Researcher: The target is the uncharacterized methyltransferase MT3445 from Mycobacterium tuberculosis.

Target sequence: MTCSRRDMSLSFGSAVGAYERGRPSYPPEAIDWLLPAAARRVLDLGAGTGKLTTRLVERGLDVVAVDPIPEMLDVLRAALPQTVALLGTAEEIPLDDNSVDAVLVAQAWHWVDPARAIPEVARVLRPGGRLGLVWNTRDERLGWVRELGEIIGRDGDPVRDRVTLPEPFTTVQRHQVEWTNYLTPQALIDLVASRSYCITSPAQVRTKTLDRVRQLLATHPALANSNGLALPYVTVCVRATLA

Starting minibinder: MTAYERRRRLLRRVRRGGEVISPYELLMELVILEFLYAFENDGEGMTVEEQEELLEEFGVTEEEFNEFASML

The two are predicted to dock like this:
Amino acid sequence: MTCSRRDMSLSFGSAVGAYERGRPSYPPEAIDWLLPAAARRVLDLGAGTGKLTTRLVERGLDVVAVDPIPEMLDVLRAALPQTVALLGTAEEIPLDDNSVDAVLVAQAWHWVDPARAIPEVARVLRPGGRLGLVWNTRDERLGWVRELGEIIGRDGDPVRDRVTLPEPFTTVQRHQVEWTNYLTPQALIDLVASRSYCITSPAQVRTKTLDRVRQLLATHPALANSNGLALPYVTVCVRATLA
Amino acid sequence: MTAYERRRRLLRRVRRGGEVISPYELLMELVILEFLYAFENDGEGMTVEEQEELLEEFGVTEEEFNEFASML
């Protein structure tokens, strides 16, 4: 064992933490809309570091978190030590048939294989159970948010607009919740610095991107306040019922 | 485990016949590799060439990877 192994373990936690700083949680209205009224046991599928999991646990639900990446589950377990966290995929869910009232998927549904994931989700849901999908998107109707997207990548949603849920799911419904994420300018800089496009760029390109964000924050008329950013979001929700 | 060792392990998983790694898992593993490389290089991430080699090795386009990362 070497000092470098301990350092890399700390780096894993720090790197994942940086991804999560500035990332929004989910508004209560969206979670209420996604969940069946009588839900008791819920699967957070693709739970990552547990942003959605936390909101579900706070509601007193019996939550199982599933993610294919052990390091994500390590962060989740540190935050939620009493929550069941299992290694698995949407395409091979490590739960018994008819074992949960709802399956919720935050941010990740468009990256699953639906031909495999739909039968697995249907399998683990109890009769009449619900599949709920949720995404947070930056609200680019506001000019500075759109300009931010031009610098760091747009939070556009053509895939999410086209999501369909086939049989055995029925009663597909959509909902949107507008809300504001308040964060410091430094939290936004940290978020940008941690994103993969910054990580994959040469240092001078990364520095240029960060400088462009700093310039936007310093000069945009809508951002003249000195204390924080009001970053508007639209949370997009889709739900369907197992027939 | 070093970034190199993790990369080789992932490559063996992807290139074994019969095993299908989910798109989400593959893309997230690539993000993790980027963070590990940065840690091992005193905060410097991969060069452009290193990234191109990584993505090509795993059959992931730069456009696909950047779209995934933008949604995290």
């Amino acid at each position: 064992m070497t000092c470098s192994r301990r350092d890399m373990s700390l780096s894993f936690g720090s790197a994942v933490g940086a991804y999560e700083r500035g990332r929004p949680s989910y508004p209560p209205e969206a979670i209420d809309w996604l969940l069946p009224a009588a839900a008791r046991r819920v699967l957070d599928l693709g739970a990552g570091t547990g942003k959605l999991t936390t909101r579900l646990v706070e509601r007193g639900l019996d939550v199982v978190a599933v993610d294919p990446i052990p390091e994500m589950l390590d962060v989740l377990r540190a935050a939620l030590p009493q929550t069941v966290a299992l290694l698995g995929t949407a395409e091979e869910i490590p739960l018994d048939d008819n074992s949960v009232d709802a399956v919720l998927v935050a941010q990740a549904w468009h990256w699953v294989d639906p031909a495999r994931a739909i039968p697995e989700v249907a399998r683990v849901l109890r009769p009449g159970g619900r599949l709920g999908l949720v995404w947070n998107t930056r609200d680019e109707r506001l000019g500075w948010v759109r300009e931010l997207g031009e610098i760091i990548g747009r939070d556009g949603d053509p895939v999410r607009d086209r999501v369909t849920l086939p049989e055995p799911f029925t009663t597909v419904q959509r909902h949107q919740v507008e809300w504001t994420n308040y964060l410091t300018p430094q939290a936004l800089i940290d978020l940008v610095a941690s994103r993969s496009y910054c990580i994959t760029s040469p240092a001078q390109v990364r520095t240029k991107t960060l400088d462009r964000v700093r310039q936007l924050l310093a000069t945009h008329p809508a951002l003249a306040n000195s204390n924080g950013l009001a970053l508007p979001y639209v949370t997009v929700c889709v739900r369907a019922t197992l027939a | 485990m070093t970034a190199y060792e993790r990369r080789r392990r992932l490559l063996r998983r992807v290139r074994r016949g019969g095993e299908v790694i989910s798109p989400y898992e593959l893309l997230m593993e690539l993000v993790i590799l980027e963070f590990l490389y940065a840690f091992e290089n005193d905060g410097e991430g991969m060069t452009v060439e290193e990234q191109e080699e990584l993505l090509e090795e795993f059959g992931v386009t730069e456009e696909e990877f950047n779209e995934f990362a933008s949604m995290l």

Modeller: Every structure and outcome here reflects a computed view of the interface, not a laboratory measurement.

Researcher: The binder's S70, in helix 4, hydrogen-bonds through its backbone to target R195. What is the expected effect of S70->D on binding?

Modeller: Essentially none is expected, so the starting design remains the incumbent. D70 keeps that bond, adds another to target R23 and forms a salt bridge with R195. Repulsion from nearby target D155 may cancel the gain.

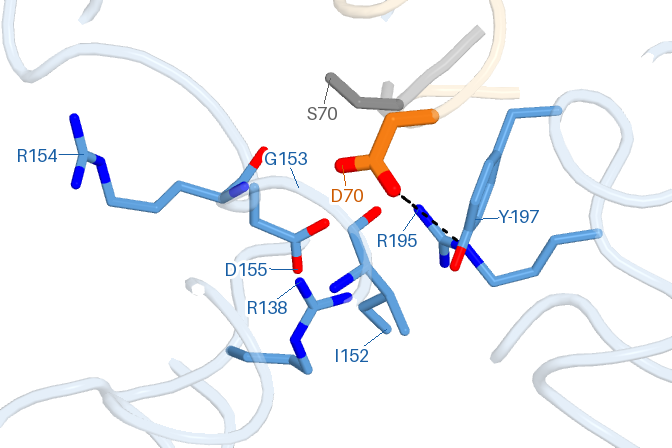
S70->D near target D155 and R195, with the old side chain gray, the new one orange and target residues blue. Throughout, dashed lines are the polar contacts of just the one model drawn; the text follows the consensus of the predictions, so the two can differ.

Researcher: Binder P23 grazes target E91 and W111, I32 rests against F12 and I69, and Q51 brushes T200. Does P23->F + I32->T + Q51->N make the binder less sticky?

Modeller: No, it is predicted to be about equally sticky, and the incumbent stays. F23 packs against target W111, but T32 keeps only target F12 and N51 has no lasting contact. Gains and losses may balance.

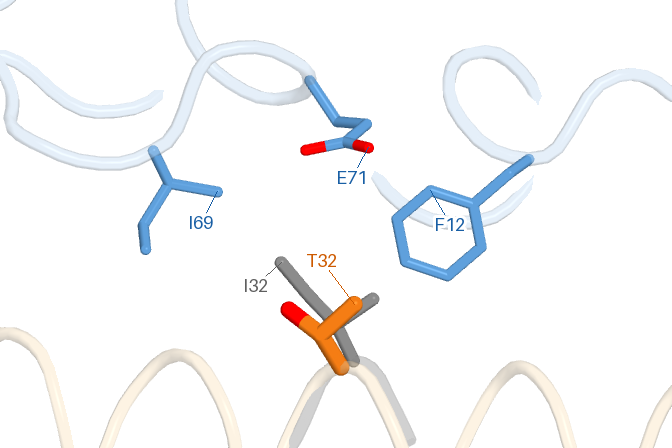
I32->T beside target F12, I69 and E71.

Researcher: Back at binder S70, with its backbone bond to target R195, does S70->N gain or lose affinity?

Modeller: It gains slightly in predicted affinity and becomes the incumbent. N70 makes the same bond, so the contacts don't explain the gain. Unlike aspartate, it brings no negative charge toward target D155, which may matter.

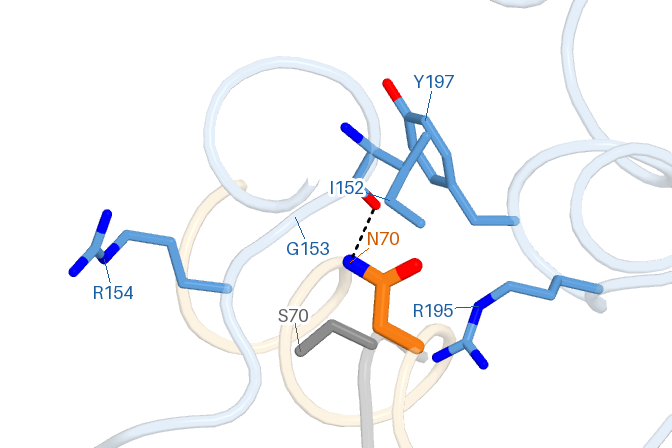
S70->N near target G153, R195 and Y197.

Researcher: Binder M71 lies against target Q107 and W111. Is the M71->S candidate predicted to be the better binder?

Modeller: Yes, predicted better, and the edit is kept. S71 only skims target Q107, W111 and R195, while binder S22 gains a hydrogen bond to target E91. A smaller side chain may let the end of helix 4 settle more comfortably.

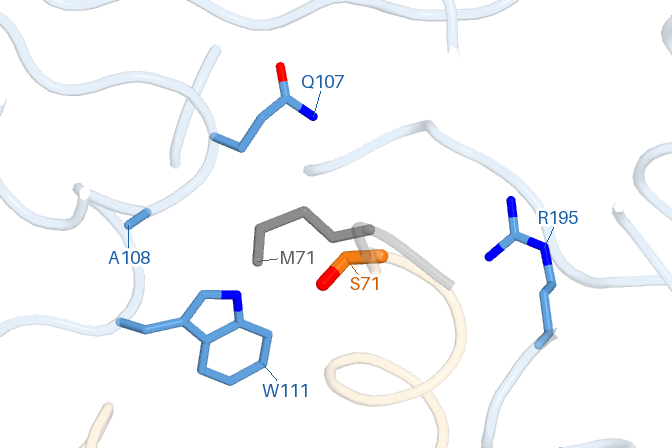
M71->S among target Q107, W111 and R195.

Researcher: In helix 2, binder I32 contacts target F12 and I69, while binder A38 has no steady partner. True or false: I32->V + A38->F strengthens binding.

Modeller: True, predicted binding improves, and both edits carry forward. V32 retains target F12, and F38 lightly meets target I199 and R206. Binder F35, A69 and L72 gain packing on target T200, Y197 and S196, respectively. Closer seating on that stretch may help, though neither edit can be credited alone.

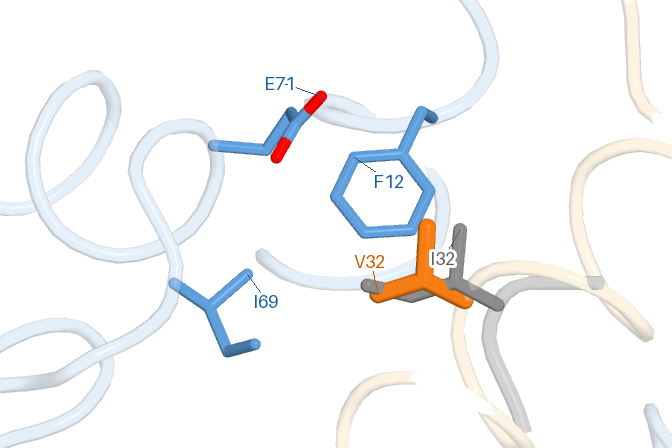
I32->V beside target F12, I69 and E71.

Researcher: Binder E34 leans on target T200. In helix 3, V48 meets target P202, and Q51 grazes both target residues. What should E34->L + V48->I + Q51->W do?

Modeller: It is expected to enhance binding slightly, giving a new incumbent. L34 keeps target T200, I48 spans target P202 and Q204, and W51 packs against P202 while hydrogen-bonding to the T200 backbone. More nonpolar surface plausibly covers this patch better. Elsewhere, the salt bridge to target E71 passes from binder R6 to binder R7.

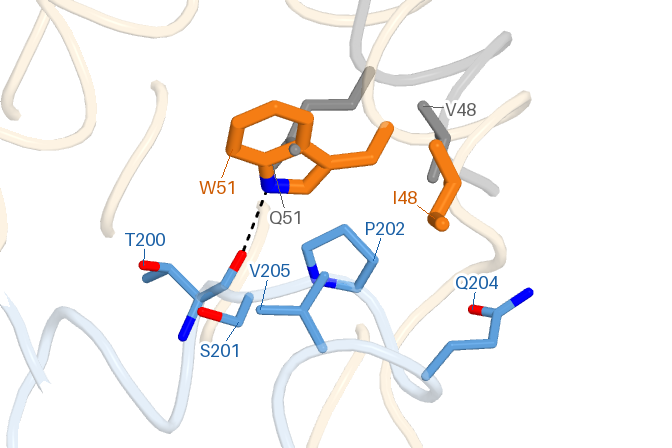
V48->I + Q51->W near target T200, P202 and Q204.

Researcher: Binder F35 nestles among target V16, Y19, S196, I199 and T200. Is the binder less sticky with F35->M?

Modeller: No, it is modelled as about equally sticky, so F35 stays. M35 packs only against target A15 and Y19, but binder A69 and N70 gain hydrogen bonds to target S196 and I152. These may offset losing the ring.

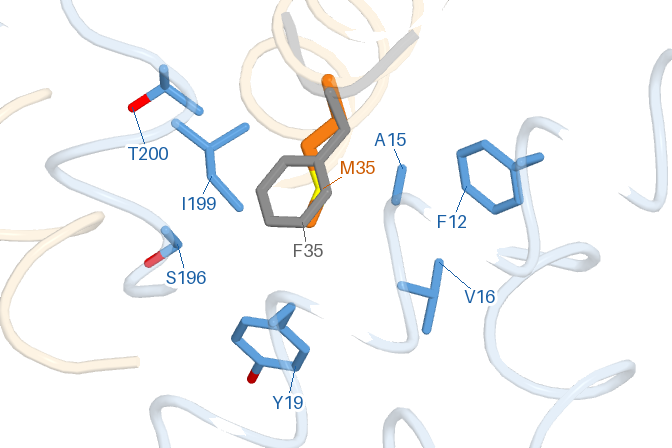
F35->M among target A15, Y19, I199 and T200.

Researcher: Binder A3 brushes target M8, and F39 touches target A15. Binder N70 now packs against target G153 and Y197 besides bonding to R195. Does A3->Y + F39->H + N70->V gain or lose affinity?

Modeller: It loses predicted affinity and is dropped. Y3 finds no steady partner, H39 hydrogen-bonds to target S11, and V70 keeps the packing without the R195 bond. Binder R7 also loses its salt bridge. The missing polar contacts may be responsible, but the edits cannot be separated.

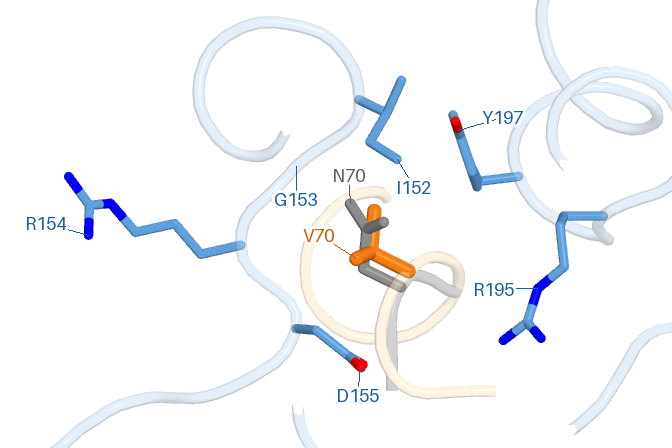
N70->V near target G153, R195 and Y197.

Researcher: Binder Y4 and T61 make no lasting target contact, and its loop residue M46 bonds backbone to backbone with target A203. Is Y4->F + M46->L + T61->S predicted to bind better?

Modeller: Yes, predicted slightly better, and all three are kept. L46 preserves the bond, which needs no particular side chain, while F4 and S61 still lack steady partners. The contacts offer no explanation.

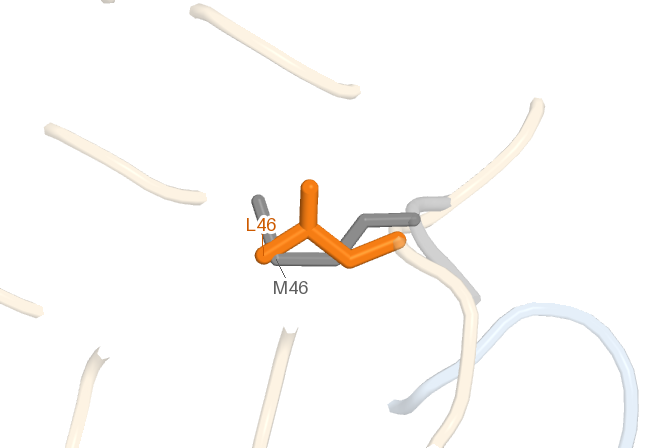
M46->L, with no target residue close enough to be drawn.

Researcher: Binder D42 sits in a loop with no stable target contact. True or false: D42->V strengthens binding.

Modeller: False; predicted binding weakens, so D42 stays. V42 just grazes target R6, while binder M28, F35 and N70 lose packing on target M72, F12 and G153, respectively. A branched, nonpolar residue may alter the loop and disturb the helices.

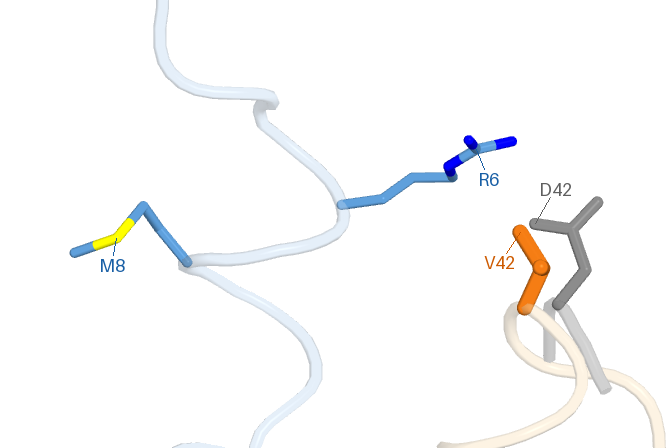
D42->V near target R6 and M8.

Researcher: What is the expected effect of D42->Y at that same unengaged position?

Modeller: It is expected to diminish binding, and the incumbent stands. Y42 hydrogen-bonds to target R6 and packs against it and L10, yet binder F35 and L36 lose target Y19 and F12. Both replacements cost helix 2 some packing, suggesting that aspartate supports a loop shape that positions it.

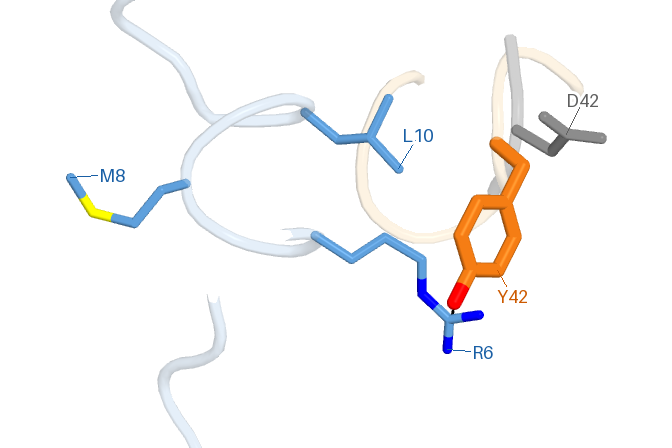
D42->Y near target R6, M8 and L10.

Researcher: Binder R7 pairs with target E71, S22 skims target E91, and F65 rests on target T200. Does R7->T + S22->K + F65->T make the binder less sticky?

Modeller: Yes, far less sticky in the prediction, and it is discarded. The binder has no reliable placement, so new contacts cannot be described. Removing both a salt bridge and an aromatic contact is a plausible cause, though no single edit can be blamed.

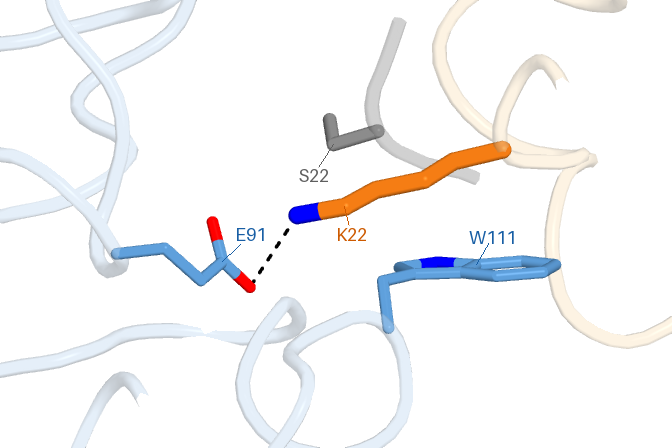
S22->K with target E91 and W111.

Researcher: Binder S71 now hydrogen-bonds through its backbone to target Q107. Does S71->D gain or lose affinity?

Modeller: Neither; predicted affinity is about conserved, and S71 stays. D71 makes a backbone bond to target H110 and packs against H110 and W111. The binder shifts, its Y24 trading target P68 and A108 for backbone contacts at W111 and V112, and its R7 losing the salt bridge. These exchanges may even out.

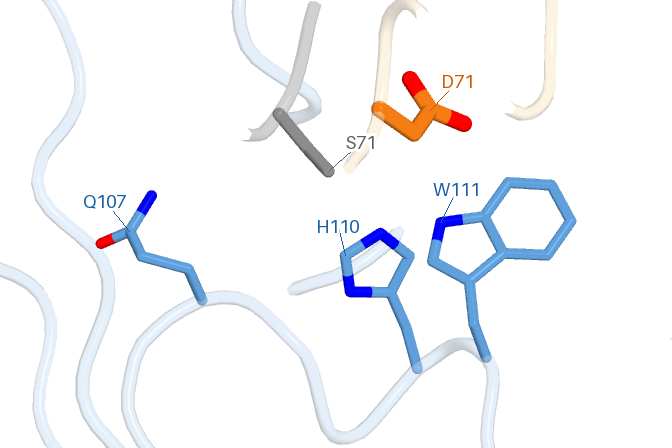
S71->D beside target Q107, H110 and W111.

Researcher: Binder R7, in helix 1, forms that salt bridge with target E71. Is the R7->K candidate the better binder?

Modeller: Yes, predicted better, and it becomes the incumbent. K7 keeps the bridge and also packs against E71, as does binder V32. The shorter lysine may allow a closer fit, even though binder E29 now lies near E71's like charge.

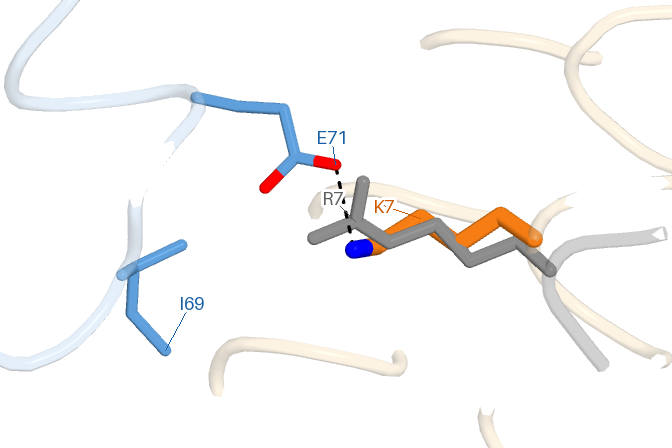
R7->K beside target I69 and E71.

Researcher: Binder M28 contacts target I69 and M72, and I48 contacts target P202 and Q204. Binder L72 touches target S196 and bonds through its backbone to target R23. True or false: M28->I + I48->H + L72->W strengthens binding.

Modeller: False; predicted binding is far weaker, and the candidate is rejected. I28 only brushes target P68 and E91, H48 keeps just P202, and W72 moves onto target P68 and I69. The binder shifts, its Y24 and E25 losing P68 and its K7 losing E71. The bulky tryptophan might displace helix 2, but the other edits could contribute.

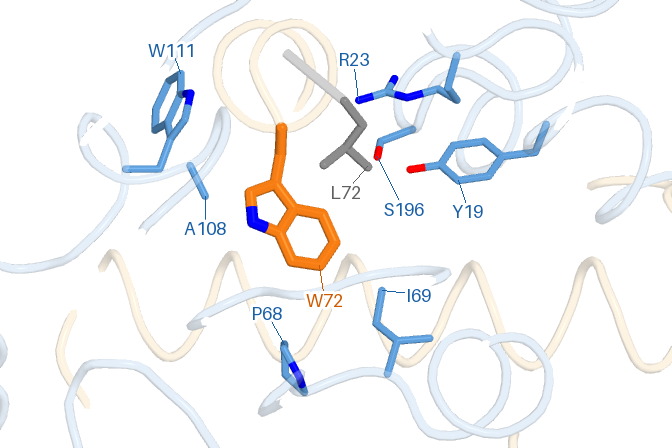
L72->W with target R23, P68, I69 and S196.

Researcher: Which design is best overall?

Modeller: The incumbent after R7->K, predicted to bind far better than the start, with a confidently modelled interface. It carries Y4->F + R7->K + I32->V + E34->L + A38->F + M46->L + V48->I + Q51->W + T61->S + S70->N + M71->S.

Final sequence: MTAFERKRRLLRRVRRGGEVISPYELLMELVVLLFLYFFENDGEGLTIEEWEELLEEFGVSEEEFNEFANSL

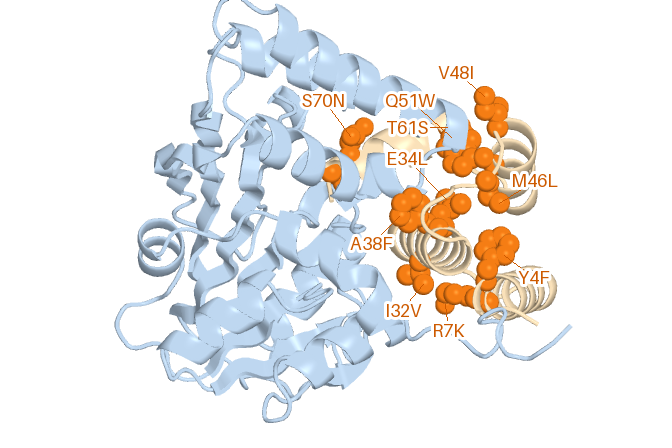
The final complex, with the target pale blue, the binder pale orange and side chains that differ from the start as orange spheres.

Researcher: What does this target want from a binder?

Modeller: The predictions favor a largely nonpolar face on helix 2. Binder Y24, L27 and M28 cover target P68, I69, M72 and W111. Binder V32, L34, F35, F38 and F39 meet the target surface around F12, Y19, I199 and T200, with methionine tolerated at 35. Large hydrophobic residues at binder 48 and 51 cover target P202, though their benefit appears only in a combined edit.

Around this core, the predictions favor lysine at binder 7 opposite target E71, asparagine at 70 with its backbone bonded to target R195, and serine over methionine at 71, where aspartate is also tolerated. They disfavor valine or tyrosine in place of binder D42, despite its lack of contacts. The largest predicted losses come from combined edits, so it is prudent to keep the binder's positive charge at 7 and its M28, I48, F65 and L72.